Side-chain swaps in an antibody Fv against an LTXXQ motif family protein

The starting design was an antibody Fv that sat against helices of an LTXXQ motif family protein from Alphaproteobacteria, mainly through its heavy chain (HC) and light chain (LC) loops. All structures and binding outcomes described here were computed, and none came from an experiment.

Target sequence: MTRSPERQALLFRMEEARRQTQRQLDMIDRQITAKMTALVPSLGRRRSGYRRGKPPAPEAFLARYRSSLAAITAERQPEIDALARKLTRQEAAIAAFQARPEFNASARGPERECRHHRRERSAP

Starting design: VH: QVQLLESGGGLVQPGGSLRLSCAASGFDFSSRDMSWVRQAPGKGLEWVSGIKKGSGSTYYADSVKGRFTISRDNSKNTLYLQMNSLRAEDTAVYYCARIYSLEILGYAIAYWGQGTLVTVSS VL: QSVLTQPPSASGTPGQRVTISCSGSSSNIDFYGASWYQQLPGTAPKLLIYKGDTRASGVPDRFSGSKSGTSASLAISGLQSEDEADYYCSAKDFFTKLWVFGGGTKLTVL

Co-folded model of the target and the binder:
Amino acid sequence: MTRSPERQALLFRMEEARRQTQRQLDMIDRQITAKMTALVPSLGRRRSGYRRGKPPAPEAFLARYRSSLAAITAERQPEIDALARKLTRQEAAIAAFQARPEFNASARGPERECRHHRRERSAP
Amino acid sequence: QVQLLESGGGLVQPGGSLRLSCAASGFDFSSRDMSWVRQAPGKGLEWVSGIKKGSGSTYYADSVKGRFTISRDNSKNTLYLQMNSLRAEDTAVYYCARIYSLEILGYAIAYWGQGTLVTVSS
Amino acid sequence: QSVLTQPPSASGTPGQRVTISCSGSSSNIDFYGASWYQQLPGTAPKLLIYKGDTRASGVPDRFSGSKSGTSASLAISGLQSEDEADYYCSAKDFFTKLWVFGGGTKLTVL
């Protein structure tokens, strides 16, 4: 049985809204990535270690990188959390809409694992 | 609604070539990192190659570097793996995979196709 | 080349808790955390845990992940017969940008 044009149009708008929310999260990730990329040269500099002819300790670099990422992410955390909650609600609404028996032959494809990347608890 | 559909597997002789395709739907393909992961019969998972979103950088496992080429056509929502100079040890099921890759949300191989079998045998 | 180290097998009885270990390095597991995958016989892998301790959507609470330094752990509490599967850990390396998998652990429910 074919679904009505109105039902298909509503589903399209719901999916479009979800995609817009995802693009906002992707934009924040790009902004944080750009800040981290700009920081990398300063995180790698080690006056004493480097001048003794030995490479910087990888663990020390990684610790500094992680610390800077946490600080930068914390400034955006309320916005990230709000978008993640919104995305979760949107995905649940789409799933519920598509689960109505008279208009849907089957469930979505694989499980919704990708959605957990957008959950409100994305940061501790 | 996310779907990854692999094709192009088959039987090929050592030294031969195959091109795998993965048709993607249900998401914004161009905005996602993608990978190929393989599994030899009765063996574990091995990551093969990855390509970043957009027209992005490519990465290869040492075992395939120089022989395999990953590419994408964002206008066709299709991921490719060109496999050259095939060896018996390349025999495996090849999975197309969508990578979740965010600095703030972490990294995962979030969606997997059902795989396509490549057999390299004389 | 670089692989993550897992025990080849694990077992338990229904209702018990089973833990599967995964050993890596400072640039992979310690940095990004591990992700964990369940592979039921004849099926594609399924994401269970990522970022070390975050459950994927739809994964029961009885699956949990943790990490300590360069090691990660998957715990399955309240073990059920349908948990019998192969389990893989994976991590991305910060420097190389490559992913690596563990060798897999075959879980038997007795």

Numbering runs sequentially along each chain, and residues without an HC or LC label belong to the target. In CDR-H3, HC L102 lay against D29, HC E103 hydrogen-bonded to Y65 and through its backbone to D29, and HC I104 met I32, T73 and I80. LC F31, F94 and F95 together covered P58, F61, L62, Y65 and R66. LC D30 made a backbone hydrogen bond to R66, and framework residue LC K67 lay near that like charge. Each candidate was compared with the parent sequence, the best design up to that point.

HC Y100→N + LC S27→F left predicted binding about the same. In CDR-H3, the shorter asparagine gave up the tyrosine's faint contact with Q22. In CDR-L1, phenylalanine reached P58, E59 and L62, where serine had only grazed L62. The Fv shifted, and the added contact brought the pair no net advantage.

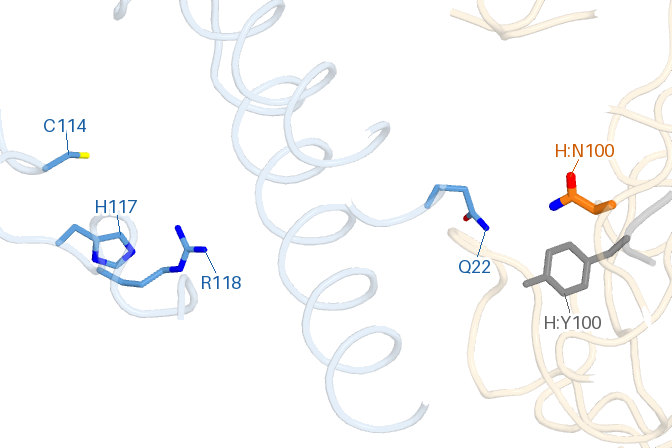
HC Y100→N is shown with target Q22, C114, H117 and R118, with the old side chain gray, the new one orange and target residues blue. Each close-up shows one of several predicted models, with close polar atoms joined by dashes; a bond that most other predictions lack is treated as absent in the text.

LC S57→G made no appreciable difference to the modelled interaction. This CDR-L2 serine had no lasting contact with the target, and glycine only brushed E91 in an altered pose, suggesting that the side chain contributed little.

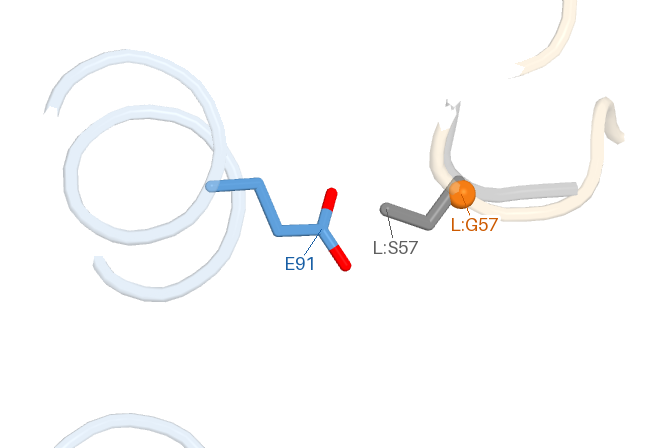
LC S57→G is shown near target E91, with the old binder laid onto the new pose.

With LC F31→Q + LC S57→E, the candidate was about as likely to bind, by the model. The CDR-L1 phenylalanine had rested against L62, Y65 and R66. Glutamine kept L62 and hydrogen-bonded to R66, perhaps offsetting the lost ring. LC E57 just reached A123, and as the Fv moved, HC L105 gained a backbone hydrogen bond to D29.

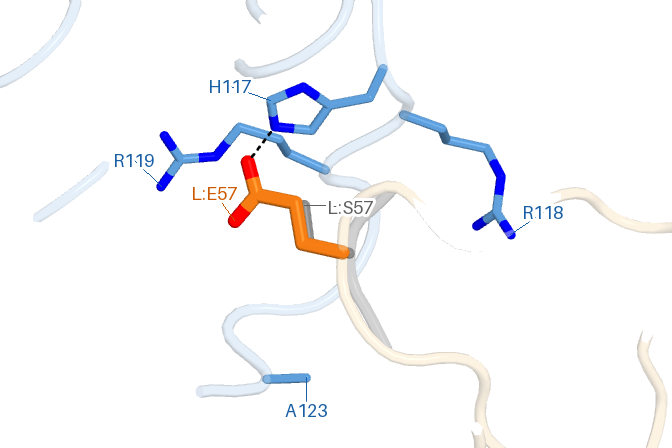
LC S57→E is shown with target H117, R118, R119 and A123, with the old binder laid onto the new pose.

HC E103→I + LC R55→A produced a predicted gain and became the parent sequence. Isoleucine lost the glutamate's hydrogen bond to Y65, kept the backbone bond to D29 and added packing against D29 and L69. Removing a negative charge beside an aspartate and offering a hydrocarbon to a leucine could both have helped. LC position 55, in CDR-L2, had no persistent contact before or after, but neither swap was tested alone. The Fv also resettled, and LC F95 lost touch with F61.

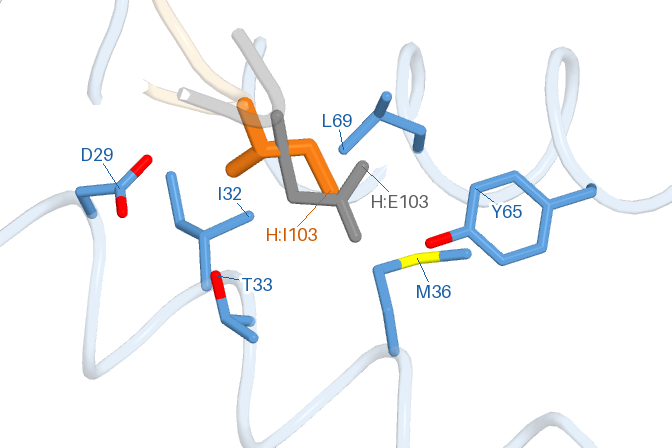
HC E103→I is shown among target D29, I32, T33, M36, Y65 and L69.

The modelled interaction got weaker with LC F31→L + LC F94→G. Leucine retained the contacts with L62, Y65 and R66, whereas glycine in CDR-L3 abandoned the surface that LC F94 had covered on F61, L62 and Y65. Uncovering that hydrophobic patch was the likelier cause, although the swaps came together.

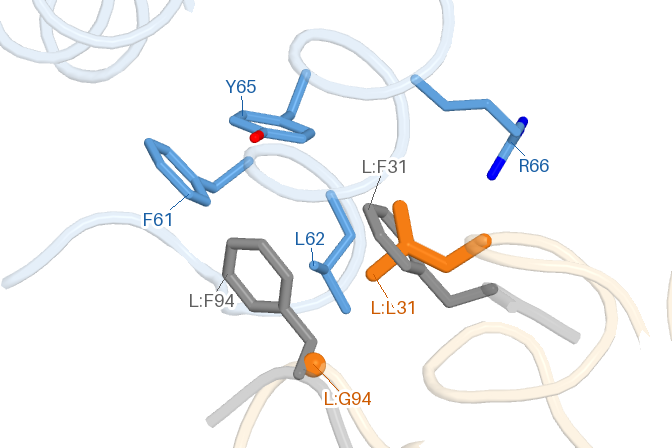
LC F31→L + LC F94→G is shown against target F61, L62, Y65 and R66.

LC D30→E + LC F31→A gave neither a predicted gain nor a loss. In the parent sequence, LC D30 formed a salt bridge with R66, which the longer glutamate preserved while also lying along the arginine. Alanine lost L62 and Y65 and scarcely reached R66. The ring at LC position 31 thus seemed dispensable, at least with this partner swap and the accompanying change of pose.

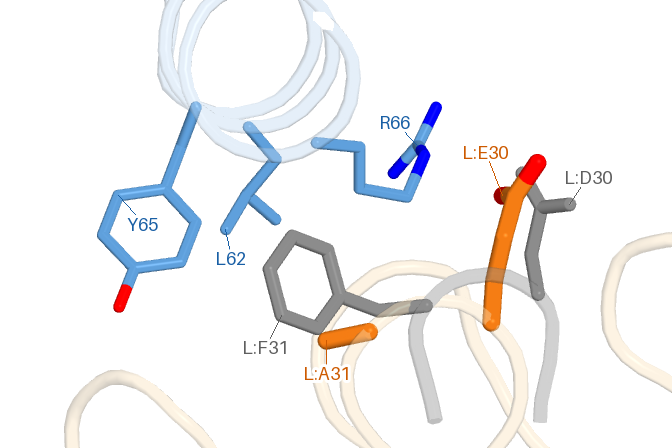
LC D30→E + LC F31→A is shown with target L62, Y65 and R66.

HC L102→V made binding less likely, by the model. Valine still touched D29, as leucine had, but nearby HC L105 lost its contact with L25. The shorter, beta-branched side chain may have changed how CDR-H3 lay along the helix.

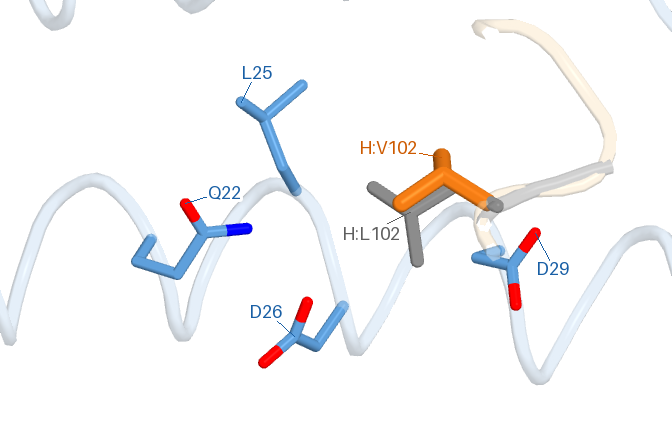
HC L102→V is shown beside target Q22, L25, D26 and D29.

A large predicted loss followed LC F94→R. The phenylalanine had nestled against F61, L62 and Y65, while the arginine candidate could not be placed reliably, leaving its contacts unknown. A charged group would be expected to fit poorly on this largely nonpolar patch, particularly near the positive R66.

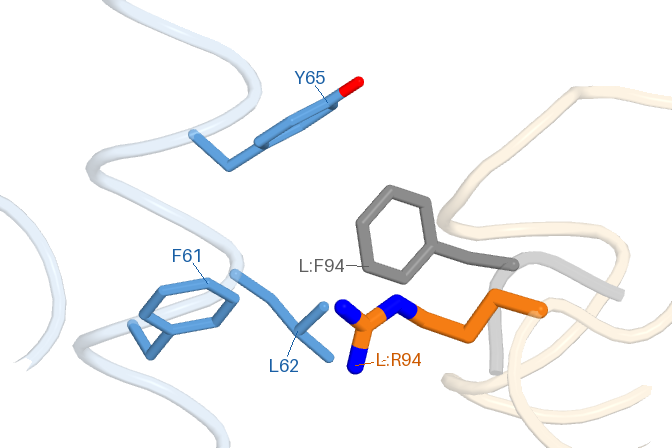
LC F94→R is shown with target F61, L62 and Y65.

HC L102→V + HC I104→V weakened the modelled interaction. In the parent sequence, HC L102 met D29, and HC I104 contacted I28, D29, I32 and I80, with a backbone hydrogen bond to D29. No dependable arrangement emerged for the two valines. Shortening HC I104 may have loosened the hydrophobic packing, but HC L102→V had already caused a predicted loss alone, so the second swap's share was unclear.

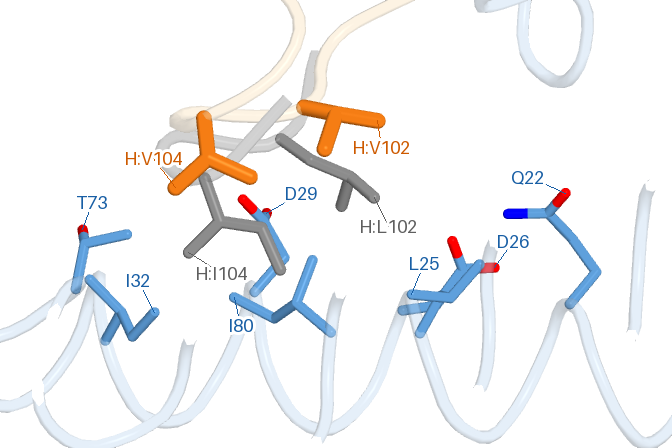
HC L102→V + HC I104→V is shown with target L25, D26, D29, I32, T73 and I80.

HC L105→P also brought a predicted loss. The leucine had leaned against L25, and the position of the proline variant on the target was uncertain. Proline offers less hydrophobic reach, lacks a backbone NH and restricts the loop's shape, any of which could have disturbed CDR-H3.

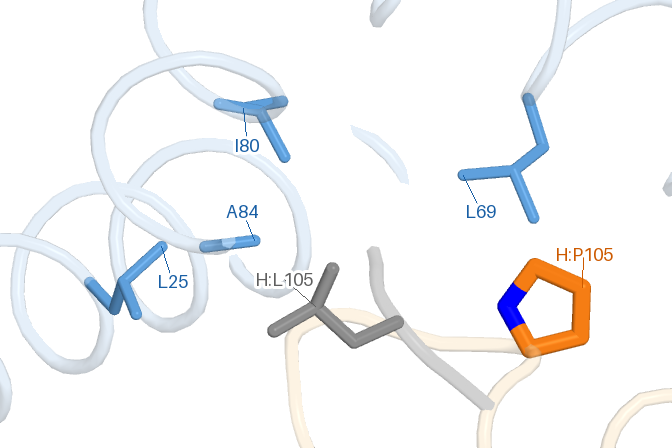
HC L105→P is shown near target L25, L69, I80 and A84, with the variant laid onto the earlier design's pose.

After HC R32→Y, the modelled interaction was essentially unchanged. The CDR-H1 arginine had contacted Q22 and formed a salt bridge with D26, while tyrosine only skimmed Q22. The salt bridge apparently added little, as can happen when water competes for both charges.

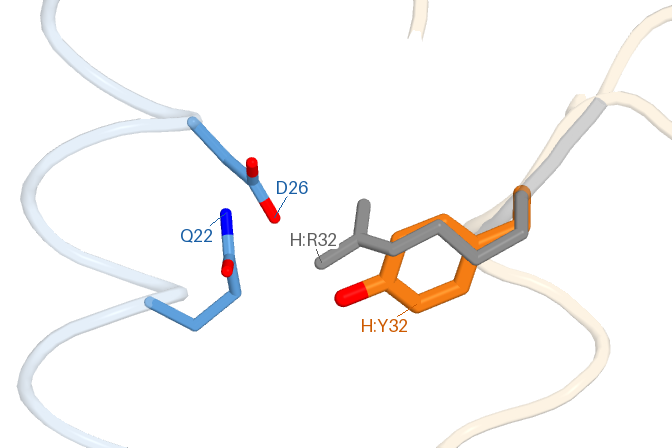
HC R32→Y is shown with target Q22 and D26.

LC S57→I was neutral for predicted binding. Serine had grazed T88 in this parent sequence, and isoleucine made fuller contact with T88 and E91 as the Fv adjusted. Glycine, glutamate and isoleucine had now all been tolerated here, consistent with a peripheral position.

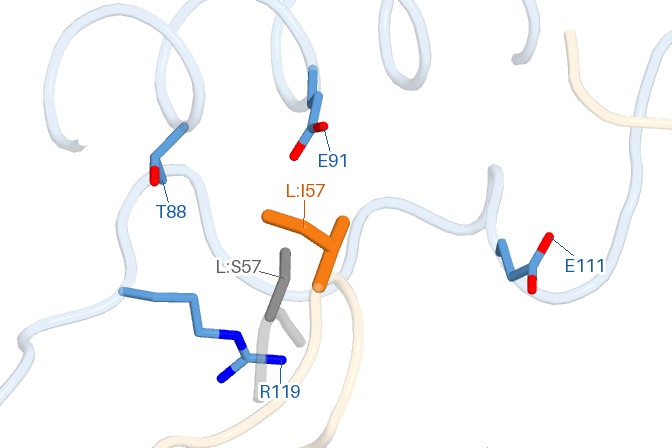
LC S57→I is shown with target T88, E91, E111 and R119.

The candidate with LC S27→L + LC F95→I was less likely to bind, by the model. LC S27 had lightly touched L62, and LC F95 in CDR-L3 had covered P58 and L62. The new contacts could not be assigned with confidence. Since a bulky residue at LC position 27 had been tolerated earlier, losing the flat ring of LC F95 was the more plausible cause, though this was not isolated.

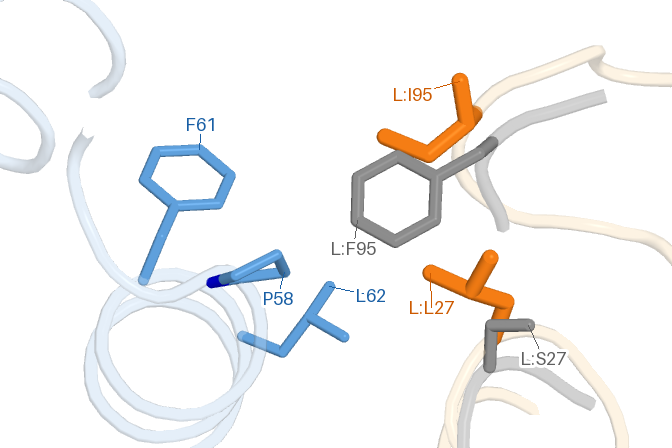
LC S27→L + LC F95→I is shown with target P58, F61 and L62.

HC L102→H strengthened the modelled interaction, and this candidate became the parent sequence. In a shifted pose, histidine kept the leucine's contact with D29 and added a hydrogen bond to D26. A hydrogen-bond donor probably suited this acidic stretch of helix better than leucine or the shorter valine, neither of which has a polar side chain.

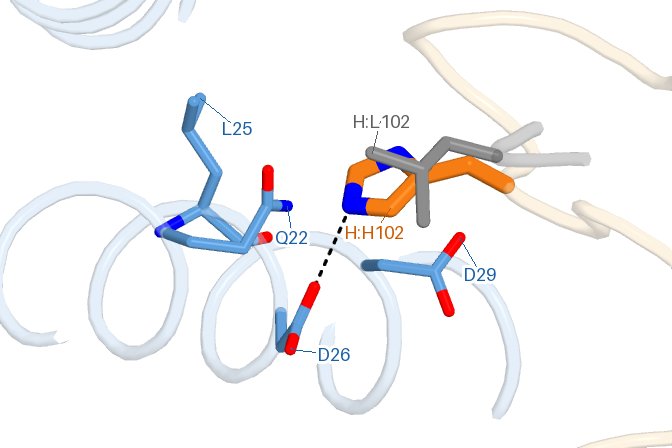
HC L102→H is shown beside target Q22, L25, D26 and D29.

With LC F95→H, the candidate was far less likely to bind, by the model. The Fv moved, and histidine lost P58 and kept only a glancing contact with L62. Its smaller, polar ring seemed a poor match for these nonpolar side chains. Together with the isoleucine result, this suggested a preference for both hydrophobicity and a broad ring.

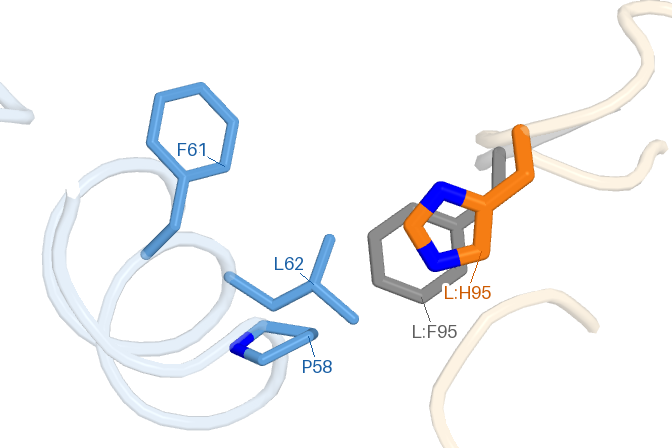
LC F95→H is shown with target P58, F61 and L62.

HC Y100→R gave a large predicted gain and was carried into the parent sequence. Tyrosine had only grazed Q22, and arginine made no lasting target contact, so its own contacts did not explain the result. The Fv repositioned, with HC I104 gaining L25, HC L105 moving from L25 to L87, and HC I103 losing its packing against D29. Arginine may have reshaped CDR-H3 or complemented D26 and D29 from a distance, which the neutral asparagine tried earlier could not have done by charge.

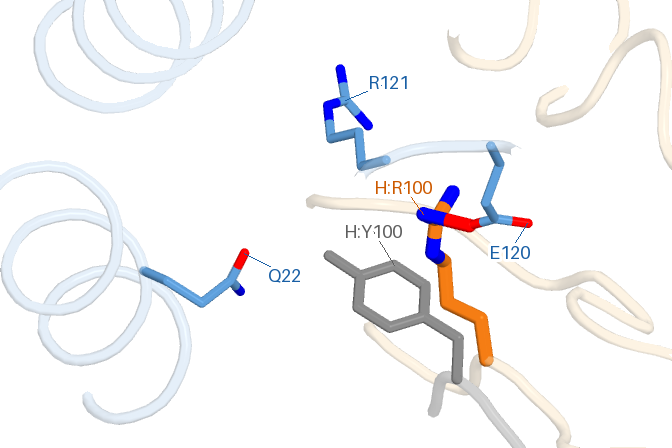
HC Y100→R is shown with target Q22, E120 and R121.

HC Y111→G left the likelihood of binding about level, by the model, and was not retained. Neither residue at this CDR-H3 position engaged the target consistently, and although the pose changed, the ring appeared unnecessary for the interface.

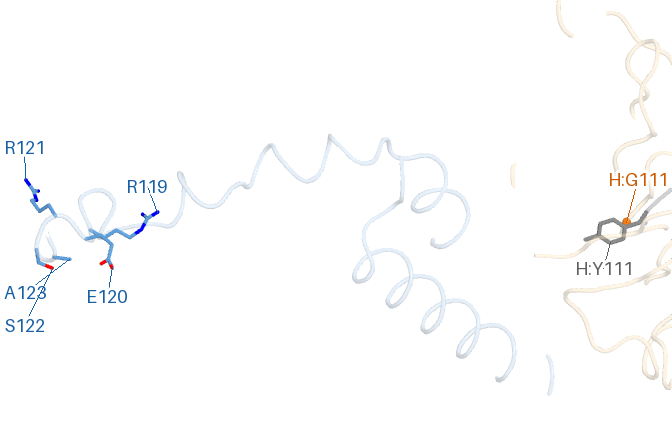
HC Y111→G is shown with target R119, E120, R121, S122 and A123.

The best design overall carried HC Y100→R + HC L102→H + HC E103→I + LC R55→A. Its interface was confidently modelled, and it was predicted to be far more likely to bind than the starting design.

Final design: VH: QVQLLESGGGLVQPGGSLRLSCAASGFDFSSRDMSWVRQAPGKGLEWVSGIKKGSGSTYYADSVKGRFTISRDNSKNTLYLQMNSLRAEDTAVYYCARIRSHIILGYAIAYWGQGTLVTVSS VL: QSVLTQPPSASGTPGQRVTISCSGSSSNIDFYGASWYQQLPGTAPKLLIYKGDTAASGVPDRFSGSKSGTSASLAISGLQSEDEADYYCSAKDFFTKLWVFGGGTKLTVL

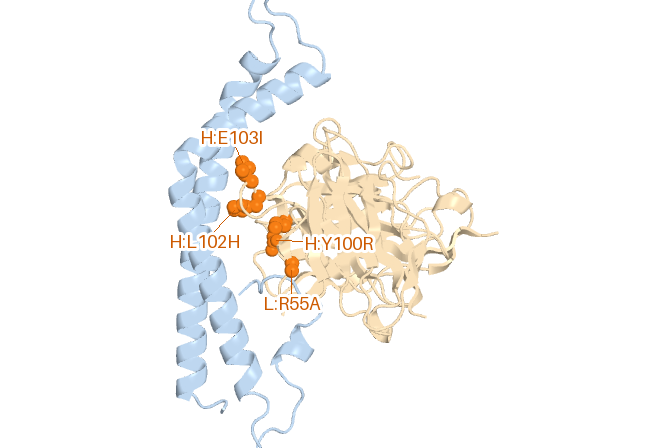
The whole final complex is shown with the target pale blue, the binder pale orange and the side chains that differ from the start as orange spheres.

Against this target, the predictions favored a CDR-H3 that combined a hydrogen-bond donor with hydrophobic side chains. HC H102 bonded to D26, and the backbone of HC I103 bonded to D29. The nonpolar contacts ran from HC I103 to I32 and L69, from HC I104 to L25, I28 and I80, and from HC L105 to L87. Arginine was strongly favored at HC position 100, apparently for indirect reasons. On the light chain, the predictions favored phenylalanine at LC positions 94 and 95 over P58, F61, L62 and Y65. Every candidate retained an acidic residue at LC position 30, which paired with R66 in the final design, while LC positions 31 and 57 and HC positions 32 and 111 tolerated change. The predictions argued against valine at HC position 102, proline at HC position 105, and small, polar or charged replacements for the CDR-L3 phenylalanines.